The target, a fimbrial-type adhesion domain-containing protein from Pseudomonas: MKRQIIAVSLLMVASSVQFANAAASDGTINFTGAITAETCTINVNNNGSSPSVILPTVSTAGMNAVGLTKGSTALNFALTACTGTASNASVFFQGGSGITVNGTVANTAPSGVAATGIALQINDSGNFPVTIGSSNQLTSSLTPIANGNASMAYTVQYVTTNPAPTAGKFAGAVMYSINYQ

The starting binder, a nanobody: EVQVVESGGGLVQPGGSLRLSCAASGFSFSTYNVMMAWYRQAPGNQHERVAIISYYGSTYYRDSVKGRFTISRDNAKNTGYLQMNSLKSEDTAVYYCATEARPKDDTSNVPVYWGQGTQVTVSS

The site was mostly loops. The target's Phe128 and Pro129 met the binder's CDR2, while its Val66 and Gly67 lay against binder Tyr56. CDR3 covered target Val101 and the stretch from Thr131 to Asn136, and framework Arg49 formed a salt bridge with target Asp124.

All structures and binding effects described here were predicted by a model, not measured in experiments. Numbering runs sequentially along each chain rather than following an antibody scheme. Each trial mutated the best binder up to that point, called the working design.

The first trial paired Y56K with E100Y. Tyr56 had rested on target Val66, Gly67, Asn102, Thr104, Val159 and Thr161, with a hydrogen bond to Thr104. Glu100 had touched target Thr131 and hydrogen-bonded to Ser134. Introducing the pair sharply lowered predicted affinity. No reliable binding pose emerged, though replacing a broad ring with a flexible, charged chain plausibly cost packing.

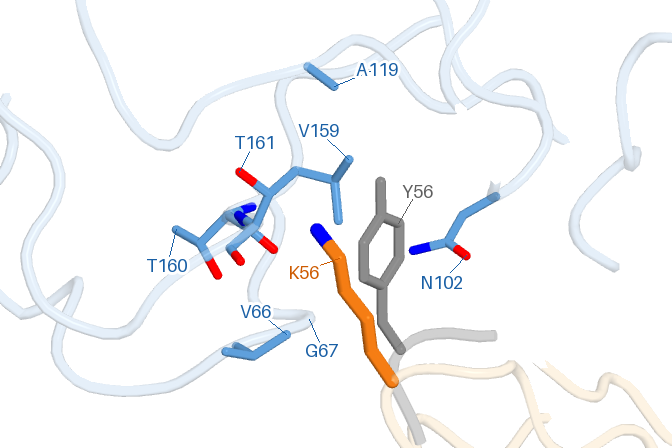
Y56K laid onto the earlier pose, with the old side chain gray, the new one orange and target residues, including Val66, Gly67 and Asn102, blue. Each close-up shows one of several predicted models, with close polar atoms joined by dashes; the discussion ignores those that don't recur across predictions.

Next came N33F, I52L and E100N. Asn33 had hydrogen-bonded to target Asn102, Ile52 had sat against Phe128 and Pro129, and Glu100 had reached Thr131 and Ser134. Edited this way, the binder was expected to bind far less strongly. Its position on the target became uncertain, so no single mutation could be blamed.

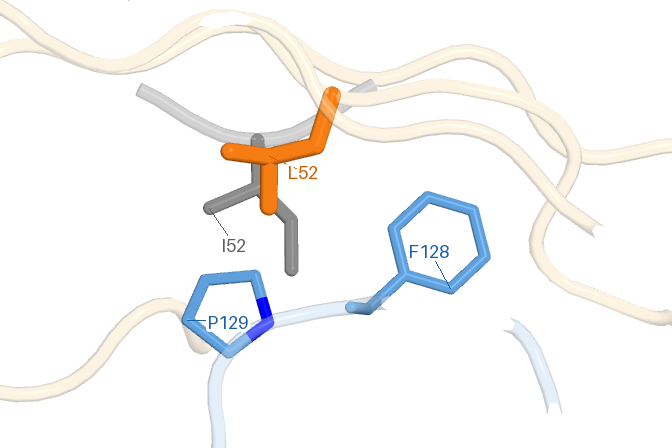
I52L beside target Phe128 and Pro129.

S58D and R102Y changed residues that hydrogen-bonded to the target's backbone, Ser58 at Gly67 and Arg102 at Val101 and Ile132. The variant showed much poorer predicted binding. There was no dependable structure to inspect, but tyrosine may have been unable to replace arginine's reach and its several hydrogen-bond donors.

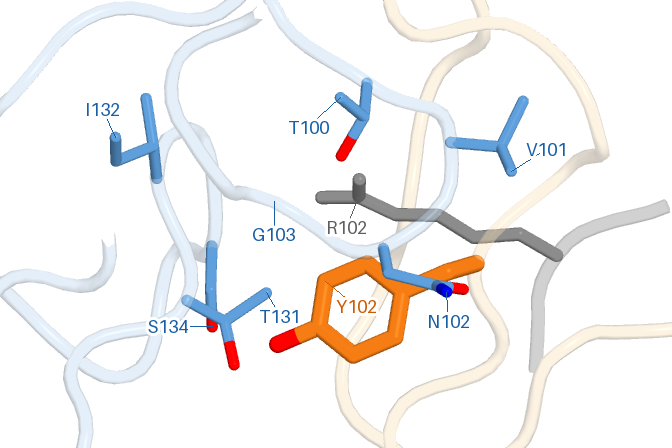
R102Y laid onto the earlier pose, near target Val101, Asn102 and Ile132.

N33Y and Y56D replaced the asparagine bonded to target Asn102 and the ring covering Val66 and Gly67. On the computed evidence, this seemed to hurt binding badly. The binder could not be placed with confidence, perhaps because a short, charged aspartate suited that partly nonpolar patch poorly.

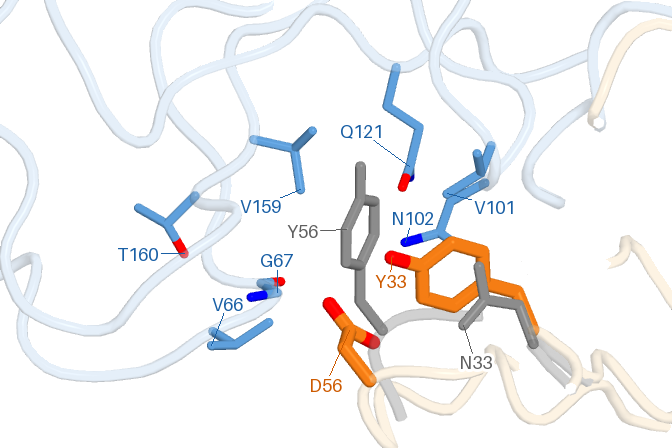
Y56D and N33Y laid onto the earlier pose, near target Val66, Gly67 and Asn102.

Y56T changed the same ring, while K104F replaced a lysine that only grazed target Val101. Introducing them greatly reduced modelled affinity, and the starting binder remained the working design. The pose was unresolved. Threonine kept a hydroxyl, but presumably could not cover the surface that tyrosine had.

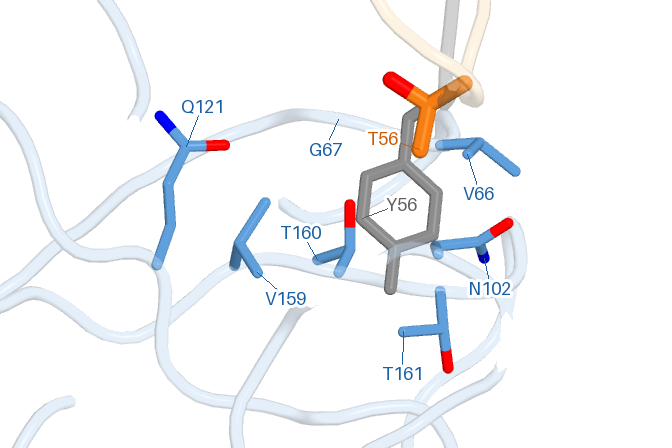
Y56T among target residues including Val66, Gly67 and Val159.

N33A and Y55F each removed a polar group near target Asn102. Asn33 had hydrogen-bonded to it, and Tyr55 had leaned on it and on Thr131. With these mutations the binder was predicted to bind more strongly, and it became the working design. Ala33 now only brushed Asn102, while Phe55 still rested against it. The contacts did not explain the gain, although burying fewer polar groups may have lowered the cost of shedding water.

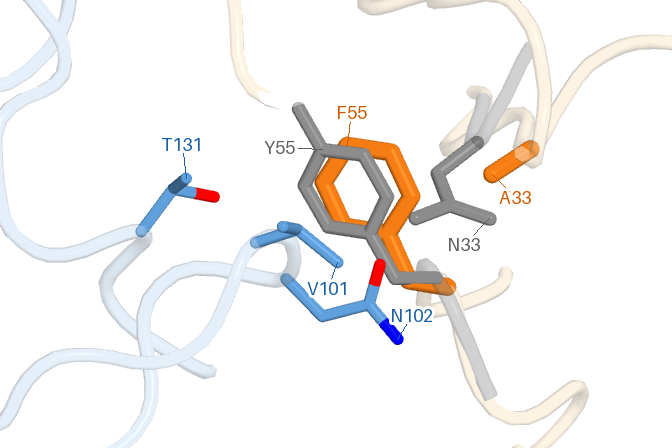
Y55F and N33A beside target Val101, Asn102 and Thr131.

A33R and T107P replaced that alanine near target Asn102 and a threonine lying against Val101. The variant showed essentially unchanged predicted binding and was not kept. Arg33 picked up packing with target Val101, while Pro107 only skimmed Ile99 and Val101, so gain and loss may have cancelled.

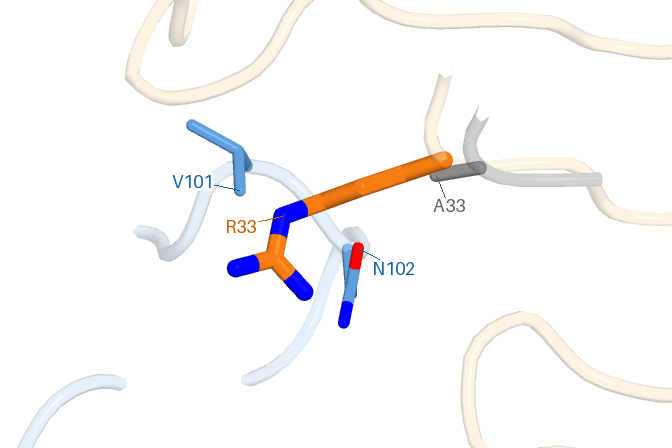
A33R beside target Val101 and Asn102.

S54M and V112A altered residues with only faint contacts in the working design, Ser54 with target Pro129 and Val112 with Ser134 and Asn136. In the prediction, the pair seemed to help binding, and both were carried forward. Met54 settled onto target Pro129, a reasonable nonpolar match. Ala112 packed against target Asn136, and its backbone hydrogen-bonded to Ser135.

The pose also shifted. Binder Val34 met target Asn102, and binder Arg102 and Thr107 gained hydrogen bonds to the backbones of target Ile132 and Gly96, respectively. Tyr56 left target Thr104 and Val159. The benefit may have come from this reseating as much as from either side chain.

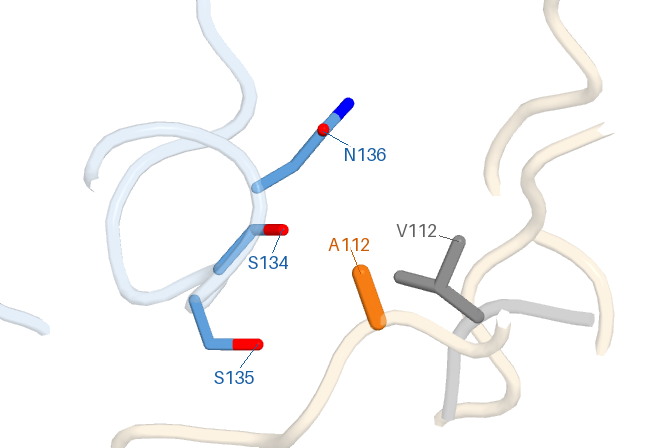
V112A beside target Ser134, Ser135 and Asn136.

E100D and P111Y followed. Glu100 was by then hydrogen-bonding to target Thr131 and Ser134, and Pro111 scarcely reached Ser135. Introducing the pair raised predicted affinity, giving a new working design. Asp100 kept those bonds and added one to target Asn136, while Tyr111 found no lasting partner. Elsewhere, binder Gln46 met target Leu142 and Arg102 bonded to target Asn102, as bonds to the target backbone at Gly67, Gly96 and Ile132 disappeared. The shorter acid probably fitted this polar patch better, though its effect was not isolated.

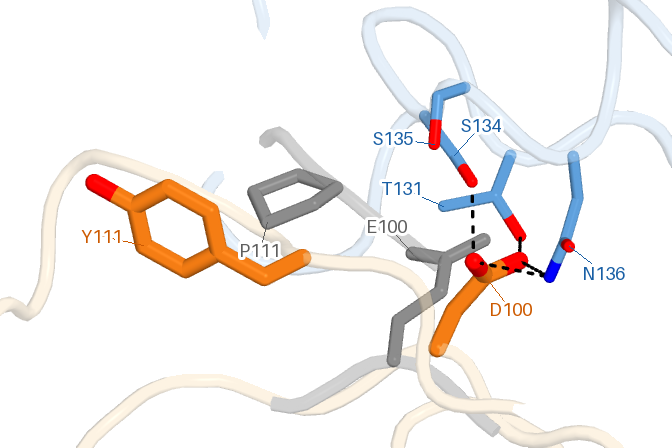
E100D and P111Y with target Thr131, Ser134, Ser135 and Asn136.

Y56D, V110P and A112V came together. Tyr56 had covered target Val66 and Gly67 and bonded to Gln121, Val110 had touched Thr131, and Ala112 had touched Asn136. So edited, the binder was expected to bind far less strongly. Asp56 kept target Val66 and bonded to Asn102, Pro110 met Gly133 and Ser134, and Val112 met Ser135. These contacts apparently could not make up for losing the ring and binder Trp114's hydrogen bond to target Asn136.

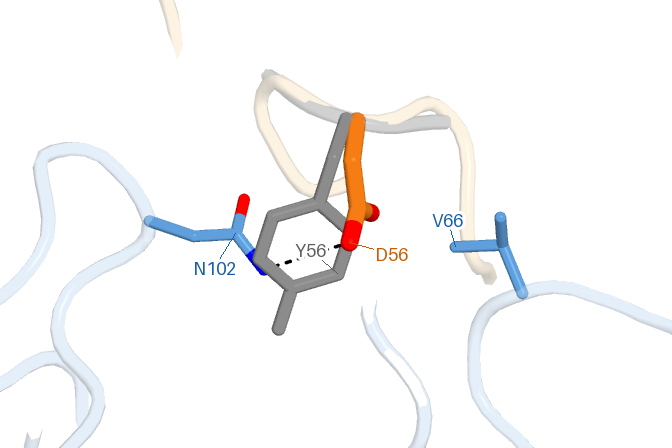
Y56D near target Val66 and Asn102, with the old binder laid onto the new pose.

Y32D, D100E and A112V changed a tyrosine with no stable target contact, the aspartate bonded to target Thr131, Ser134 and Asn136, and the alanine beside Asn136. The variant showed poorer predicted binding. Glu100 retained the hydrogen bonds but did not pack against Asn136, while Val112 did. Binder Tyr39 and Ser58 gained bonds to the target, but Trp114 lost Asn136 and Gln46 lost Leu142. Extra bulk around target Asn136 may have disturbed the fit.

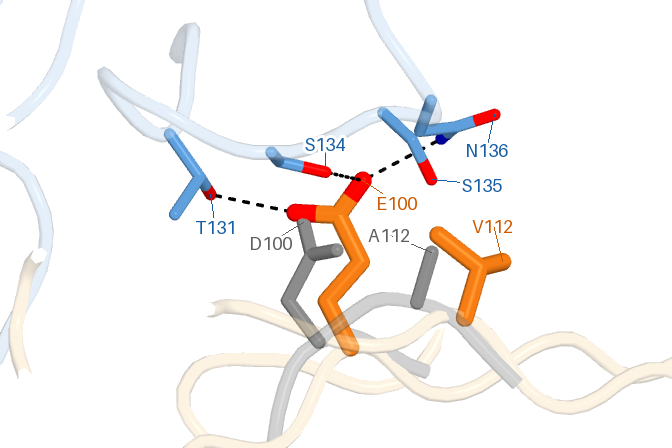
D100E and A112V with target Thr131, Ser134, Ser135 and Asn136.

Y61M and D100S replaced a tyrosine at the edge of target Phe128 and that same well-connected aspartate. The modelling suggested that this hurt binding severely. Met61 stayed peripheral, Ser100 bonded only to target Asn136, and binder Arg102 lost its bond to Asn102. A lone hydroxyl probably could not bridge the patch as a carboxylate had.

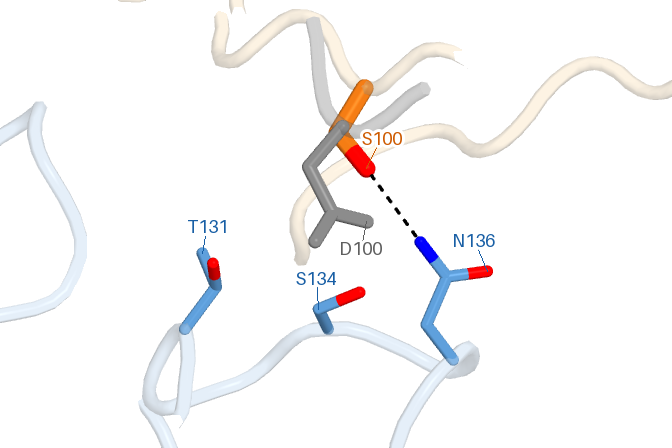
D100S with target Thr131, Ser134 and Asn136.

M54Y and V110Y put aromatic rings where Met54 had met target Pro129 and Val110 had met Thr131. Introducing them lowered computed affinity steeply. No convincing pose remained, so crowding by either ring was only a possible explanation.

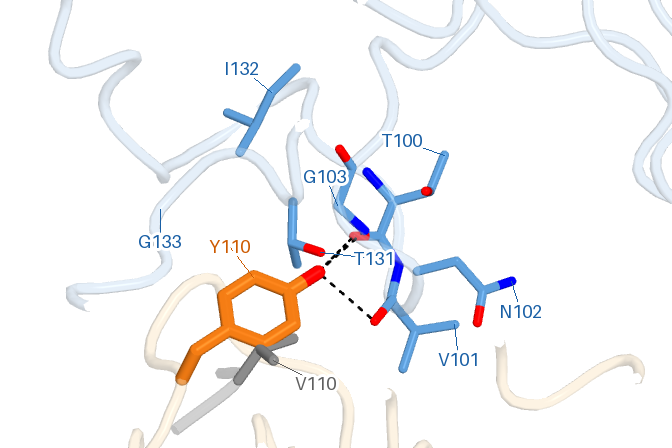
V110Y near target residues including Val101, Thr131 and Gly133.

K104A and N109G trimmed CDR3 residues that had no persistent contact with the target. After these mutations the binder was predicted to bind about as strongly, and the working design stood. Neither replacement engaged the target, and the loss of Ala112's packing against target Asn136 appeared to matter little.

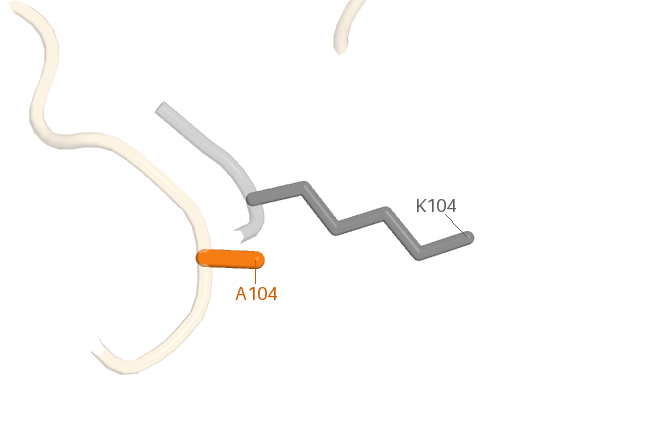
K104A, with no target residue close enough to be drawn.

D100L, R102S and A112Y changed the aspartate bridging target Thr131, Ser134 and Asn136, the arginine engaging Val101 and Asn102, and the alanine against Asn136. The variant showed far poorer predicted binding. It had no trustworthy pose, but leucine's side chain cannot hydrogen-bond, so losing the polar network likely contributed.

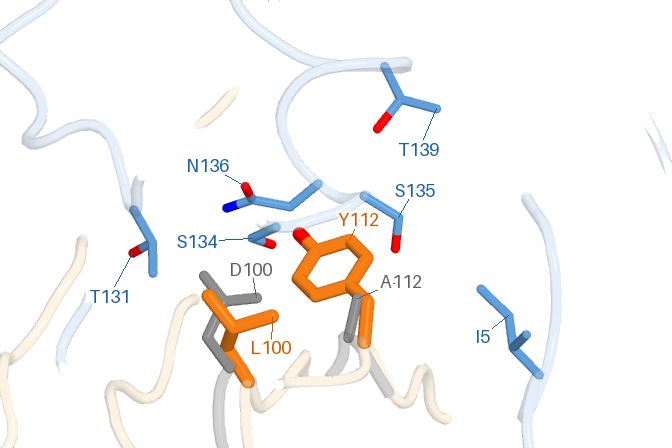
D100L and A112Y near target residues including Thr131, Ser134 and Asn136.

In the trial of V34I, D106S and V110P, Val34 had touched target Asn102, Asp106 had lacked a regular partner, and Val110 had touched Thr131. The combination seemed to help predicted binding and became the working design. Ile34 reached both Asn102 and Thr131 on the target, Pro110 covered Thr131 and Gly133, and Ser106 brushed Gly96, Ile99 and Val101. Binder Pro103 and Asn109 also settled against target Val101 and Gly133, respectively. Closer packing around Thr131 was a plausible cause, though V110P had also appeared in a losing combination.

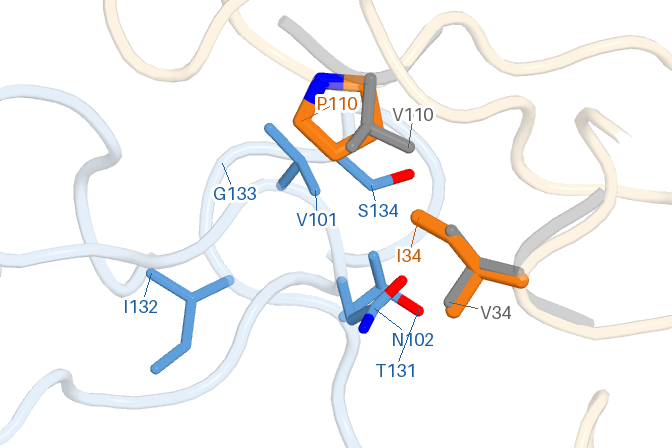
V110P and V34I near target residues including Asn102, Thr131 and Gly133.

P110T and A112L replaced the proline on target Thr131 and Gly133 and an alanine now only grazing Ser134, Ser135 and Asn136. Introducing them cut predicted affinity sharply. Leu112 packed against target Asn136 and Tyr39 bonded to Ser140, but Thr110 made only glancing contacts. Binder Gln46, Arg102 and Pro103 also lost interactions, suggesting that the disturbance spread along the interface.

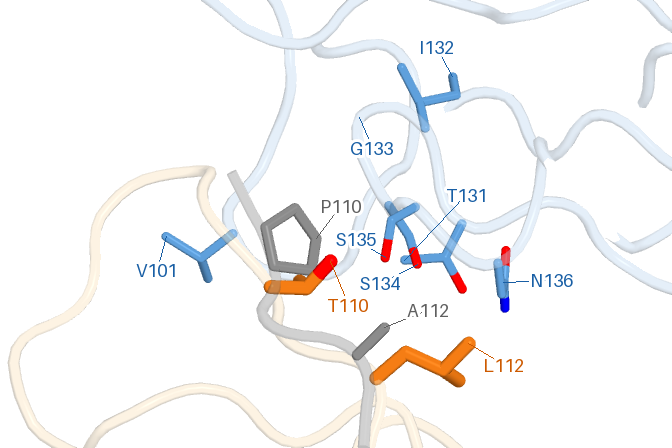
P110T and A112L near target residues including Thr131, Gly133 and Asn136.

I34V and Y56D shortened the isoleucine on target Asn102 and Thr131 and replaced the tyrosine engaging Val66, Gly67 and Gln121. With this pair, the binder was expected to bind much less strongly, and it was set aside. Val34 held no consistent contact and Asp56 retained only target Val66. Binder Pro103 lost target Val101 and Pro110 lost Thr131, so the larger side chains may have helped seat CDR3.

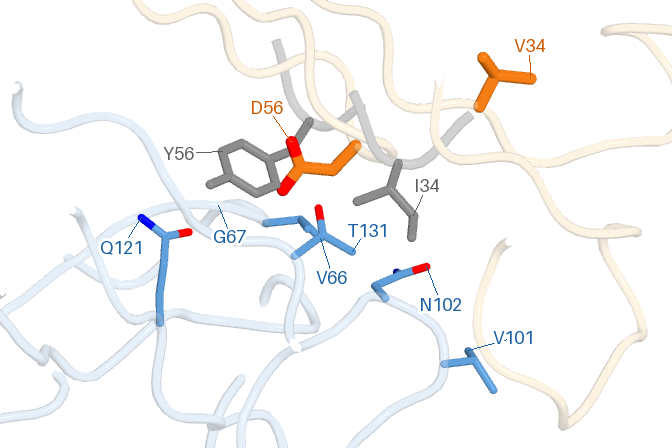
Y56D and I34V near target residues including Val66, Asn102 and Thr131.

The best design overall carried N33A, V34I, S54M, Y55F, E100D, D106S, V110P, P111Y and V112A. It was predicted to bind far better than the starting nanobody, with a confidently modelled interface.

Its sequence: EVQVVESGGGLVQPGGSLRLSCAASGFSFSTYAIMMAWYRQAPGNQHERVAIIMFYGSTYYRDSVKGRFTISRDNAKNTGYLQMNSLKSEDTAVYYCATDARPKDSTSNPYAYWGQGTQVTVSS

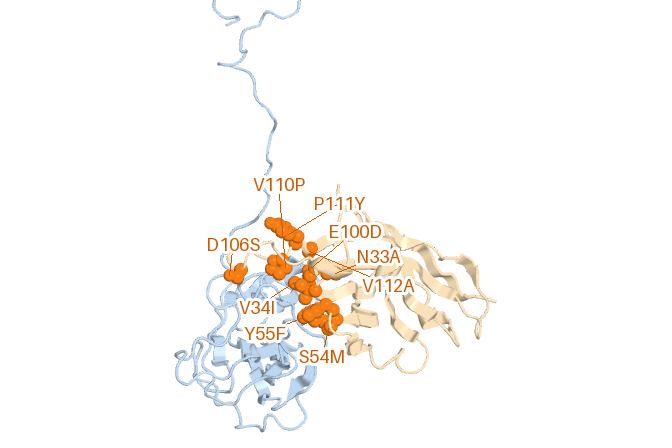
The whole final complex, with the target pale blue, the binder pale orange and side chains that differ from the start as orange spheres.

Because mutations always came in groups, preferences at single positions remained inferences. The predictions favored a nonpolar and aromatic CDR2, with Ile52, Met54 and Tyr60 over target Phe128 and Pro129, Phe55 against Asn102, and Tyr56 covering Val66 and Gly67 while bonding to Gln121. In CDR3 they favored a short acid at 100 for target Thr131, Ser134 and Asn136, and arginine at 102 for Val101 and Asn102. Binder Ile34 and Pro110 supplied compact packing around target Thr131. The unchanged framework took part too, with Arg49 pairing with target Asp124, Gln46 bonding to Asn88 and Trp114 to Asn136.

The combinations to avoid were those that removed the binder's ring at 56, acid at 100 or arginine at 102, put tyrosines at 54 and 110, or enlarged Ala112. Overall, the predictions favored broad side chains on the target's nonpolar patches and small, closely fitting ones around its Ser134 and Asn136.